The starting design is a nanobody directed at an archaeal Cupin 2 conserved barrel domain protein.

Target sequence: MEVVRFNEMEEFNTPEGIMKPLFVSEKIAVIYLKIPAGLKVEPHSHPRDGAMIVTKGRVKLNDVELKAYDFAYISANFEVGMECEEKAEAILISVNPGYKSLDELKSILRRFEK

Starting binder: QVQLQQSGGGLVQAGGSLRLSCAASGRTSSIYGMGWFRQAPGKEREFVGGISWRSGSTTYADSVRGRFTISRDDAKATVYLQMNSLKPEDTAVYYCATRILDPDYNLFILLGIWGQGTQVTVSS

In silico complex, binder last:
């Protein structure tokens, strides 16, 4: 059993919001996302499955609004965009990520952080 | 590989105007969109506005709607932030940013590249 303390985890500024990587293994990655008001992400797809659970506020995926504790499973290669009118928070899950450890994910995010 | 070079900024009186520029160079074909963000001392970086590369549509944070305008010059691969009716609360470091699809990583999110940052100071 591995436990992560949310408030001890490092945050990274990205163009899609503030990201806090929580957990990484070869099977899953878990990332907390704080989404700024007005953000729009154009439709795109990923080669592996993912999921989102909203924890605060509302997020629109394509034409579907998700409220707090709503859950979306997104199959590989499904084209999805995101819109967020008000500040929101979510947990993202990446299935079989291309990185193997929390340190590797942090290294990737630091390359793009300012 | 994409590089962003910011210009503009500086000191202006409340009620004044500034225009920020963000020039993209390198392999710009991978860009899905561009946005503007700002960070005041001791605060989290916040979204200011963005422009879709595909549709050209723009979106703005509530705090700047009606005062700020994003535009783009395709010939120069440059995005602009026109800031009008500036207030002391607009004082911050302003960043432009791209969104890039990187097929080597299975992130649920797009990765992005930041500009170097530009200080905007609005005096009362």
């Amino acid at each position: 059993m591995e436990v992560v303390r949310f408030n001890e985890m490092e945050e990274f500024n990205t163009p899609e919001g503030i990201m806090k990587p929580l957990f990484v293994s070869e099977k899953i990655a878990v990332i907390y996302l704080k989404i700024p008001a007005g953000l729009k992400v154009e439709p795109h797809s990923h080669p592996r499955d993912g999921a989102m659970i909203v924890t605060k506020g509302r997020v629109k995926l394509n034409d579907v609004e998700l409220k707090a504790y709503d859950f979306a499973y997104i199959s590989a290669n499904f084209e999805v965009g995101m819109e967020c009118e008000e500040k929101a928070e979510a947990i993202l899950i990446s299935v079989n990520p291309g990185y193997k450890s929390l340190d590797e994910l942090k290294s990737i995010l630091r390359r793009f952080e300012k | 590989q994409v590089q962003l070079q910011q210009s503009g900024g500086g000191l202006v009186q409340a009620g004044g105007s500034l225009r920020l520029s963000c020039a993209a160079s390198g392999r710009t074909s991978s860009i899905y969109g561009m946005g503007w963000f700002r960070q005041a001392p001791g605060k989290e970086r916040e979204f200011v506005g963005g422009i879709s590369w595909r549709s050209g549509s723009t979106t703005y944070a509530d705090s700047v709607r009606g005062r700020f305008t994003i535009s783009r010059d395709d010939a120069k691969a440059t995005v602009y932030l026109q800031m009008n009716s500036l207030k002391p609360e607009d004082t911050a470091v302003y960043y432009c940013a791209t969104r890039i699809l990187d097929p080597d990583y299975n992130l649920f999110i797009l990765l992005g590249i930041w500009g170097q940052g530009t200080q905007v100071t609005v005096s009362s």

The structures here are modelled, so every effect on binding is a prediction rather than a measurement. Numbering runs sequentially along each chain, and residues belong to the binder unless assigned to the target.

CDR3 supplies much of the interface. Phe108 rests against the target's strand residues Met52, Ile74 and Leu92, while Tyr105, Leu111 and Ile113 meet a target helix bearing Ile108 and Phe112. Arg99 forms a salt bridge with target Glu42. The framework also takes part: Phe37 and Trp114 touch target Pro15, and Glu44 pairs with target Lys34 and Lys87.

Each trial alters the incumbent, the best design so far.

## Trial 1: CDR1 and CDR3

Problem: Is Y32S with T98D beneficial, detrimental or neutral?

Solution: Strongly detrimental, by prediction. In the incumbent, Tyr32 leans on target His44 and Thr98 grazes target Pro15. The variant cannot be placed reliably. Losing a ring or introducing a charge at the base of CDR3 could be responsible.

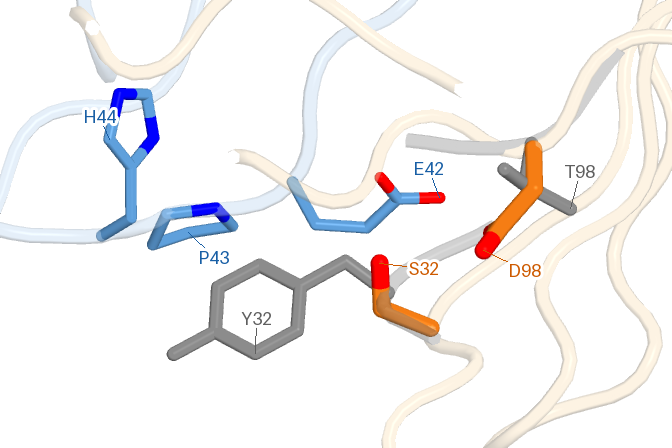
Y32S and T98D laid onto the earlier pose near target Glu42, Pro43 and His44, with old side chains gray, new ones orange and target residues blue. Dashes in these pictures mark polar contacts in a single prediction; only those that persist from model to model count as bonds in the text.

## Trial 2: Positions 101 and 113

Problem: Will the CDR3 swaps L101R and I113L make binding worse?

Solution: No, predicted binding is about equal, and the incumbent stays. Leucine and arginine at 101 both merely brush target Ser45. At 113, leucine preserves isoleucine's hydrophobic contact with target Phe112.

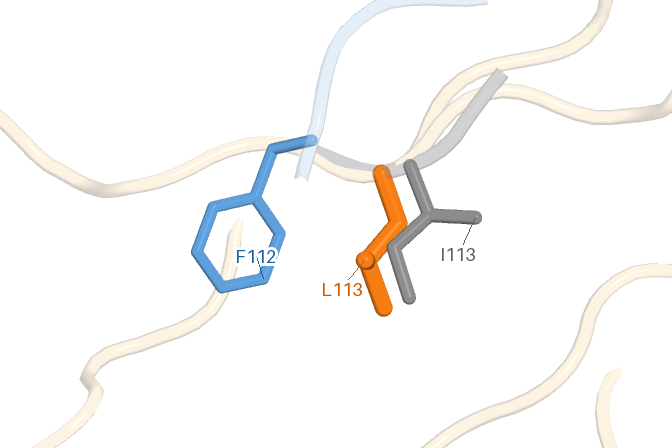
I113L beside target Phe112.

## Trial 3: CDR2 and CDR3

Problem: Do S57E and Y105G give a better binder than the incumbent?

Solution: Yes, it is predicted to be better, and both swaps carry forward. Ser57 hardly reaches target Lys40, whereas the longer, negative Glu57 forms a salt bridge with it. Gly105 gives up tyrosine's contact with target Ile108 but hydrogen-bonds through its backbone to target Arg48. Either swap could supply the gain.

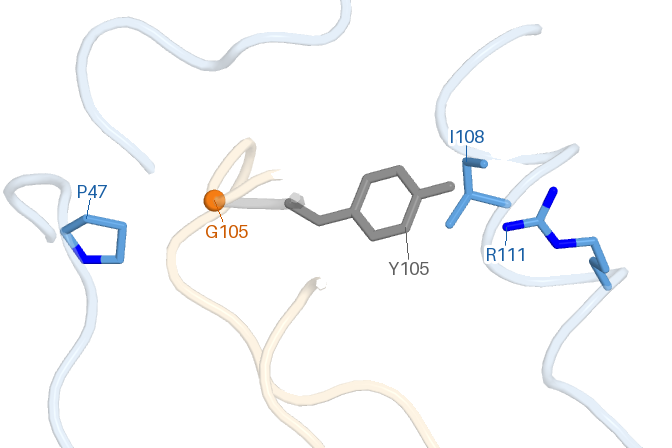
Y105G with target Pro47, Ile108 and Arg111.

## Trial 4: Position 52

Problem: If built, would the CDR2 variant S52N beat the incumbent?

Solution: Probably not; it is expected to fall short. Asparagine presses against target Glu42, which serine now only skims, but Asn106 loses hydrogen bonds to target Arg48 and Gly98. Extra bulk in CDR2 may disturb the seating of CDR3.

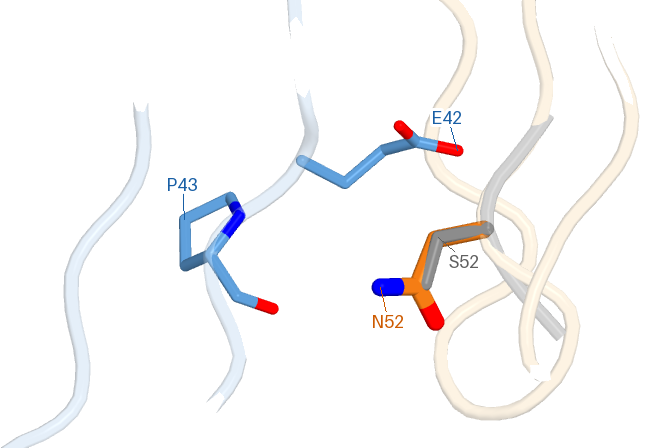
S52N near target Glu42 and Pro43, with the old binder laid onto the new pose.

## Trial 5: Positions 99 and 112

Problem: Will the target be held less tightly after R99V and G112F in CDR3?

Solution: Yes, far less tightly in the prediction. Valine cannot reproduce Arg99's salt bridge to target Glu42 or its hydrogen bond to the backbone of target Pro15. Phenylalanine may also crowd the spot where Gly112 skirts target Pro15 and Phe112. No trustworthy pose emerges to distinguish these explanations.

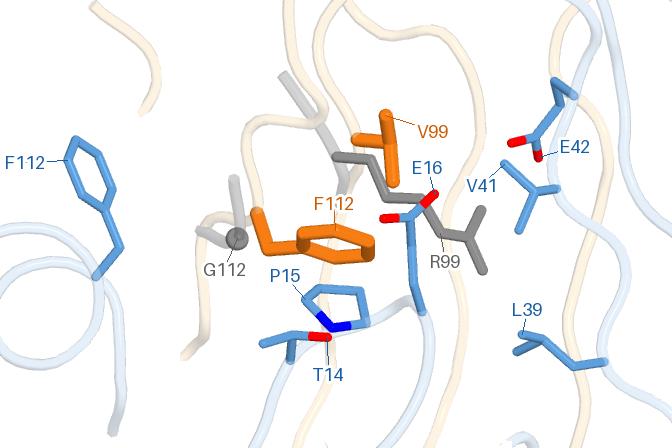
R99V and G112F laid onto the earlier pose, near target Pro15, Val41, Glu42 and Phe112.

## Trial 6: Position 59

Problem: Is T59W, in CDR2, an improvement or a regression?

Solution: A predicted improvement, and it joins the incumbent. Threonine touches target Lys40 and hydrogen-bonds to the backbone of target Gly38. Tryptophan surrenders that bond but spans target Lys40 and Glu42. Its broad ring plausibly suits the hydrocarbon stems of these charged side chains.

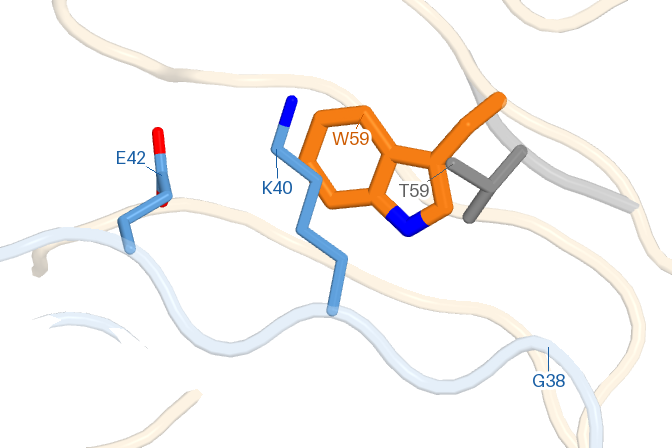
T59W with target Gly38, Lys40 and Glu42.

## Trial 7: Positions 100 and 110

Problem: Which label fits I100P with L110M in CDR3: beneficial, detrimental or neutral?

Solution: Detrimental, as computed. Pro100 loses isoleucine's faint contact with target Phe112. Met110 keeps leucine's backbone bond to target Glu16 and its contacts with target His44 and His46, but no longer nestles against that glutamate. Proline may distort the loop, though the swaps are not separated here.

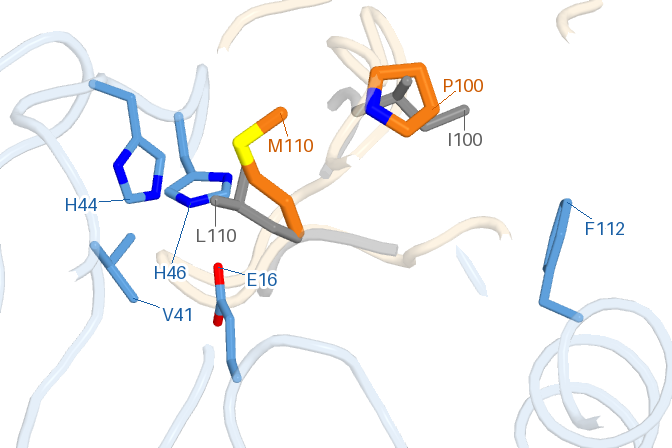
L110M and I100P with target Glu16, His44, His46 and Phe112.

## Trial 8: Position 104

Problem: Is the CDR3 variant D104K going to bind worse?

Solution: No, it is predicted to bind better and becomes the incumbent. Asp104 has no lasting partner on the target. Lys104 lies along target Gly98 and Tyr99, and its backbone bonds to target Arg48 as Gly105 lets go. Lysine's reach probably helps, as may removing a negative charge near target Glu104.

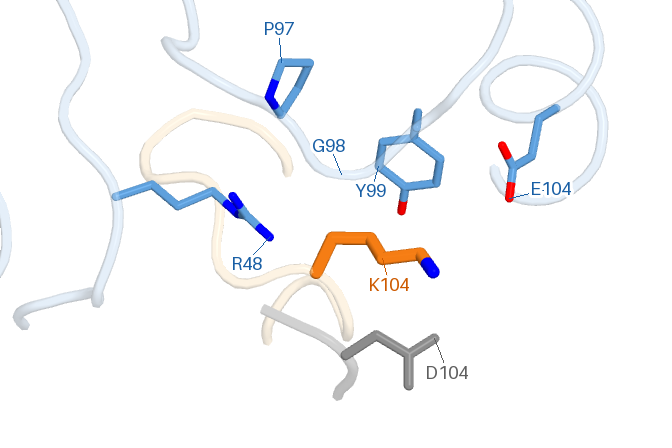
D104K with target Arg48, Gly98, Tyr99 and Glu104.

## Trial 9: Positions 57 and 105

Problem: Does restoring two starting residues, through E57S and G105Y, give a better binder?

Solution: No, a poorer one by prediction. Ser57 forfeits the salt bridge to target Lys40. Tyr105 regains target Ile108 and hydrogen-bonds to target Arg111, where glycine only skimmed a target loop. Those additions apparently cannot repay the loss of the charge pair, glycine's flexibility, or both.

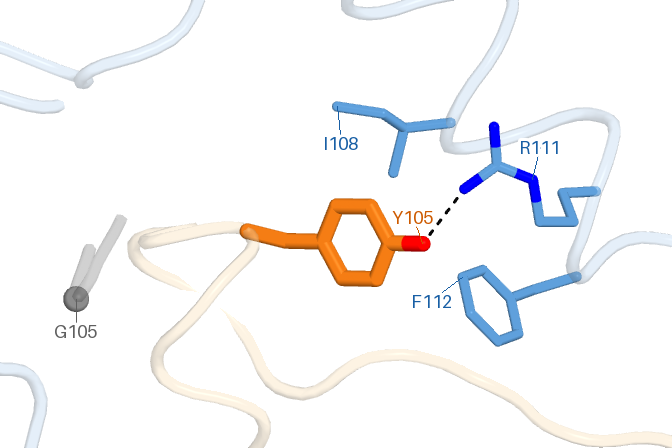
G105Y near target Ile108, Arg111 and Phe112, with the old binder laid onto the new pose.

## Trial 10: Positions 99 and 105

Problem: Would a binder built with R99N and G105S in CDR3 outdo the incumbent?

Solution: Probably not; it is computed to fall far short. Arg99 hydrogen-bonds to the target backbone at Pro15 and Lys40, a span asparagine may be too short to cover. Serine would also restrict the backbone at 105. The variant's placement is too uncertain to confirm either idea.

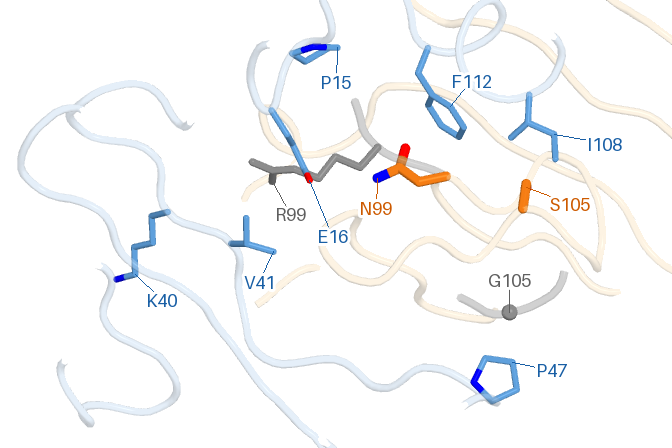
R99N and G105S with target Pro15, Lys40, Pro47 and Ile108.

## Trial 11: Two arginines

Problem: Does the grip loosen after R54E in CDR2 and R99L in CDR3?

Solution: Yes, the predicted grip is much weaker. Arg54 has no steady target partner, while Glu54 brings a like charge close to target Glu42. Leu99 still touches target Pro15 but cannot make arginine's hydrogen bonds. The binder shifts, and Glu44 loses its salt bridge to target Lys34. Repulsion and lost anchoring may both contribute.

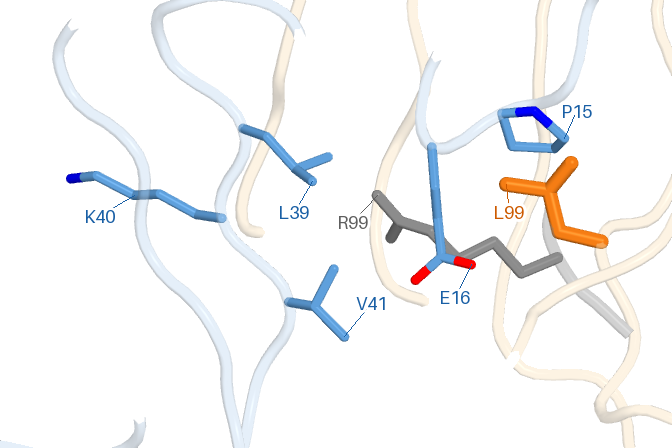
R99L with target Pro15, Lys40 and Val41.

## Trial 12: Neighbours in CDR3

Problem: Do I100R and L101G amount to an improvement or a regression?

Solution: A modelled regression. Ile100 sits against target Phe112, which arginine scarcely reaches, and Gly101 loses leucine's light touch on target His44. A hydrophobic residue at 100 may suit the aromatic ring better, but glycine could also slacken the loop.

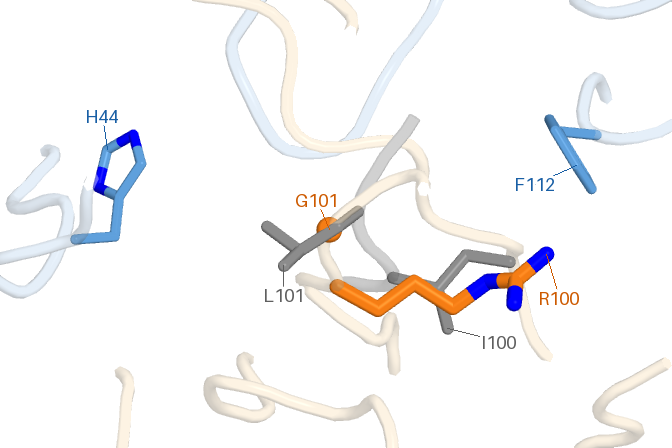
I100R and L101G with target His44 and Phe112.

## Trial 13: Positions 110 and 112

Problem: Is the CDR3 pair L110Y and G112I beneficial, detrimental or neutral?

Solution: Severely detrimental in the prediction. Tyr110 keeps leucine's contact with target Glu16, adds target Val41 and hydrogen-bonds to target His44. Ile112, like glycine, makes only glancing contact. However, Phe37 parts from target Pro15 and Leu39, and Glu44 from target Ile18, suggesting that the added bulk levers the framework away.

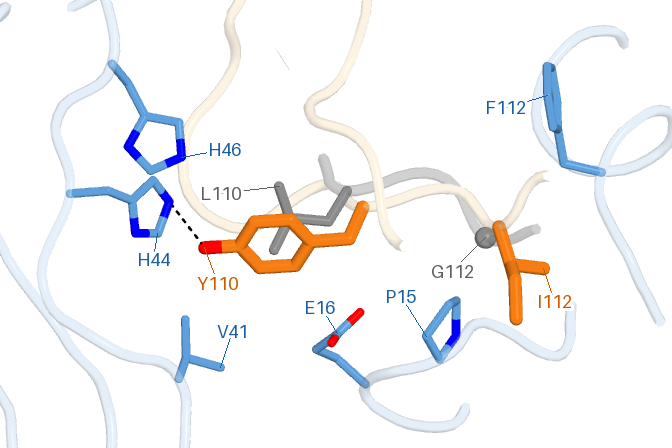
L110Y and G112I with target Pro15, Glu16, Val41, His44 and Phe112.

## Trial 14: Two prolines

Problem: Will G105P with I113P, both in CDR3, bind the target worse?

Solution: Yes, far worse, as modelled. Pro105 reaches target Ile108, which glycine does not, but Pro113 nearly abandons isoleucine's contact with target Phe112. Glu44 also loses target Ile18 and Lys34. Proline constrains the backbone and removes its hydrogen-bond donor, so either swap could misshape the loop.

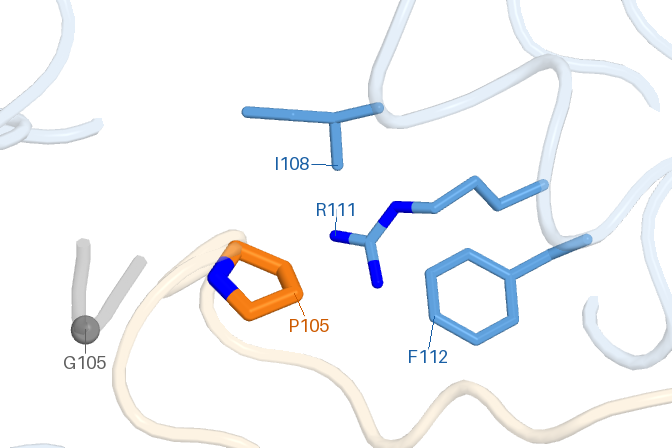
G105P near target Ile108, Arg111 and Phe112, with the old binder laid onto the new pose.

## Trial 15: Phenylalanine and methionine

Problem: Assuming it were built, would a variant with L110F and G112M in CDR3 beat the incumbent?

Solution: Probably not; its predicted binding falls far behind. Phe110 extends beyond target Glu16 to the target's Pro15, Val41 and His44, and Met112 presses on the same proline, which glycine only grazed. Phe37 and Glu44 lose the contacts they lost in trial 13, again suggesting crowding.

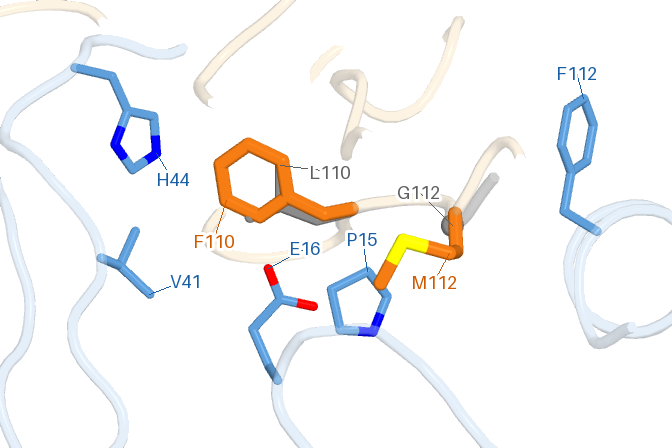
L110F and G112M with target Pro15, Glu16, Val41 and His44.

## Trial 16: Positions 97 and 105

Problem: Is the target bound less tightly after A97P and G105D in CDR3?

Solution: Yes, less tightly by prediction. Both old residues make only faint contact, whereas Pro97 settles against target Pro15 and Asp105 against target Tyr99. These local gains do not explain the result. Losses elsewhere, including Arg99's bond to the backbone of target Lys40, might.

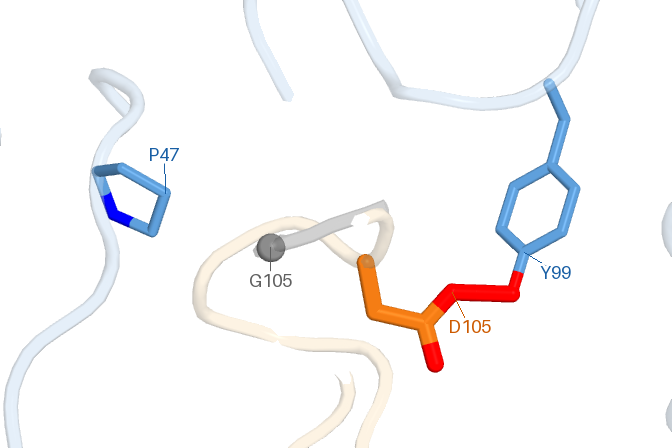
G105D with target Pro47 and Tyr99.

## Trial 17: Two leucines

Problem: Is L107P with L110M, in CDR3, an improvement or a regression?

Solution: A computed improvement, and both swaps are kept. Leu107 touches target His46 and Ile74, while proline follows the target's His46, Arg48, Asp49 and Gly50. Gly105 also gains a backbone-to-backbone bond with target Arg48. Met110 simply retains leucine's contact with target Glu16. Proline may set a useful bend, but neither swap is tested alone, and L110M also appears in the losing pair of trial 7.

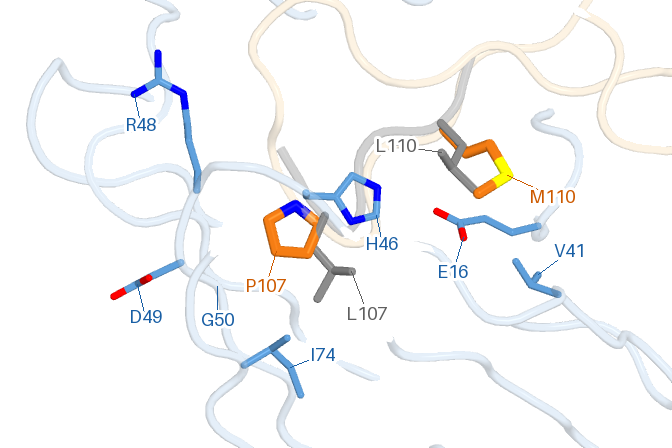
L107P and L110M with target Glu16, His46, Arg48, Asp49 and Gly50.

## What this target wants

The best design carries S57E, T59W, D104K, Y105G, L107P and L110M. It is predicted to bind far better than the start, with a confidently modelled interface.

Final binder: QVQLQQSGGGLVQAGGSLRLSCAASGRTSSIYGMGWFRQAPGKEREFVGGISWRSGETWYADSVRGRFTISRDDAKATVYLQMNSLKPEDTAVYYCATRILDPKGNPFIMLGIWGQGTQVTVSS

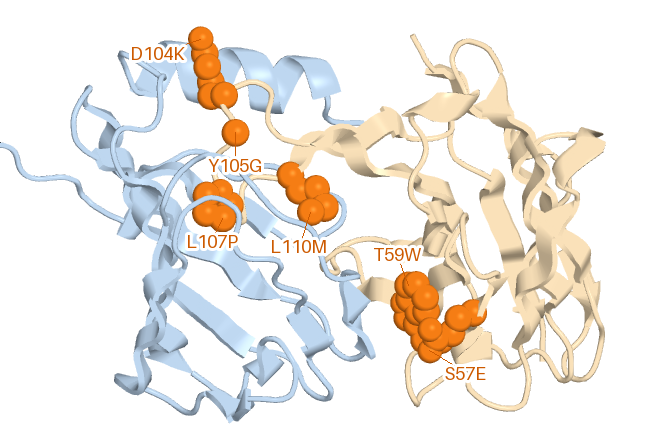
The final complex, with the target pale blue, the binder pale orange and side chains that differ from the start as orange spheres.

The predictions favor a CDR3 that follows the target's loops through Lys104, Gly105, Asn106 and Pro107. Hydrophobic side chains complete the fit: Phe108 against the target's strands, and Leu111 and Ile113 against its helix, with leucine apparently acceptable at 113. In CDR2, they favor a small serine at 52, an acid at 57 facing target Lys40, and a broad aromatic at 59. The framework aromatics Phe37, Phe47 and Trp114, along with the acidic Glu44, also carry the interface, though no trial alters them.

The predictions argue for keeping Arg99: every variant replacing it fares far worse, although its contacts vary between designs. They also disfavor an aromatic at 110 combined with a larger residue than glycine at 112, an acid at 54, and proline at 97, 100, 105 or 113. All these warnings come from paired swaps, so blame for any one residue is uncertain. Throughout, a new local contact seems to help only when the rest of the binder stays well seated.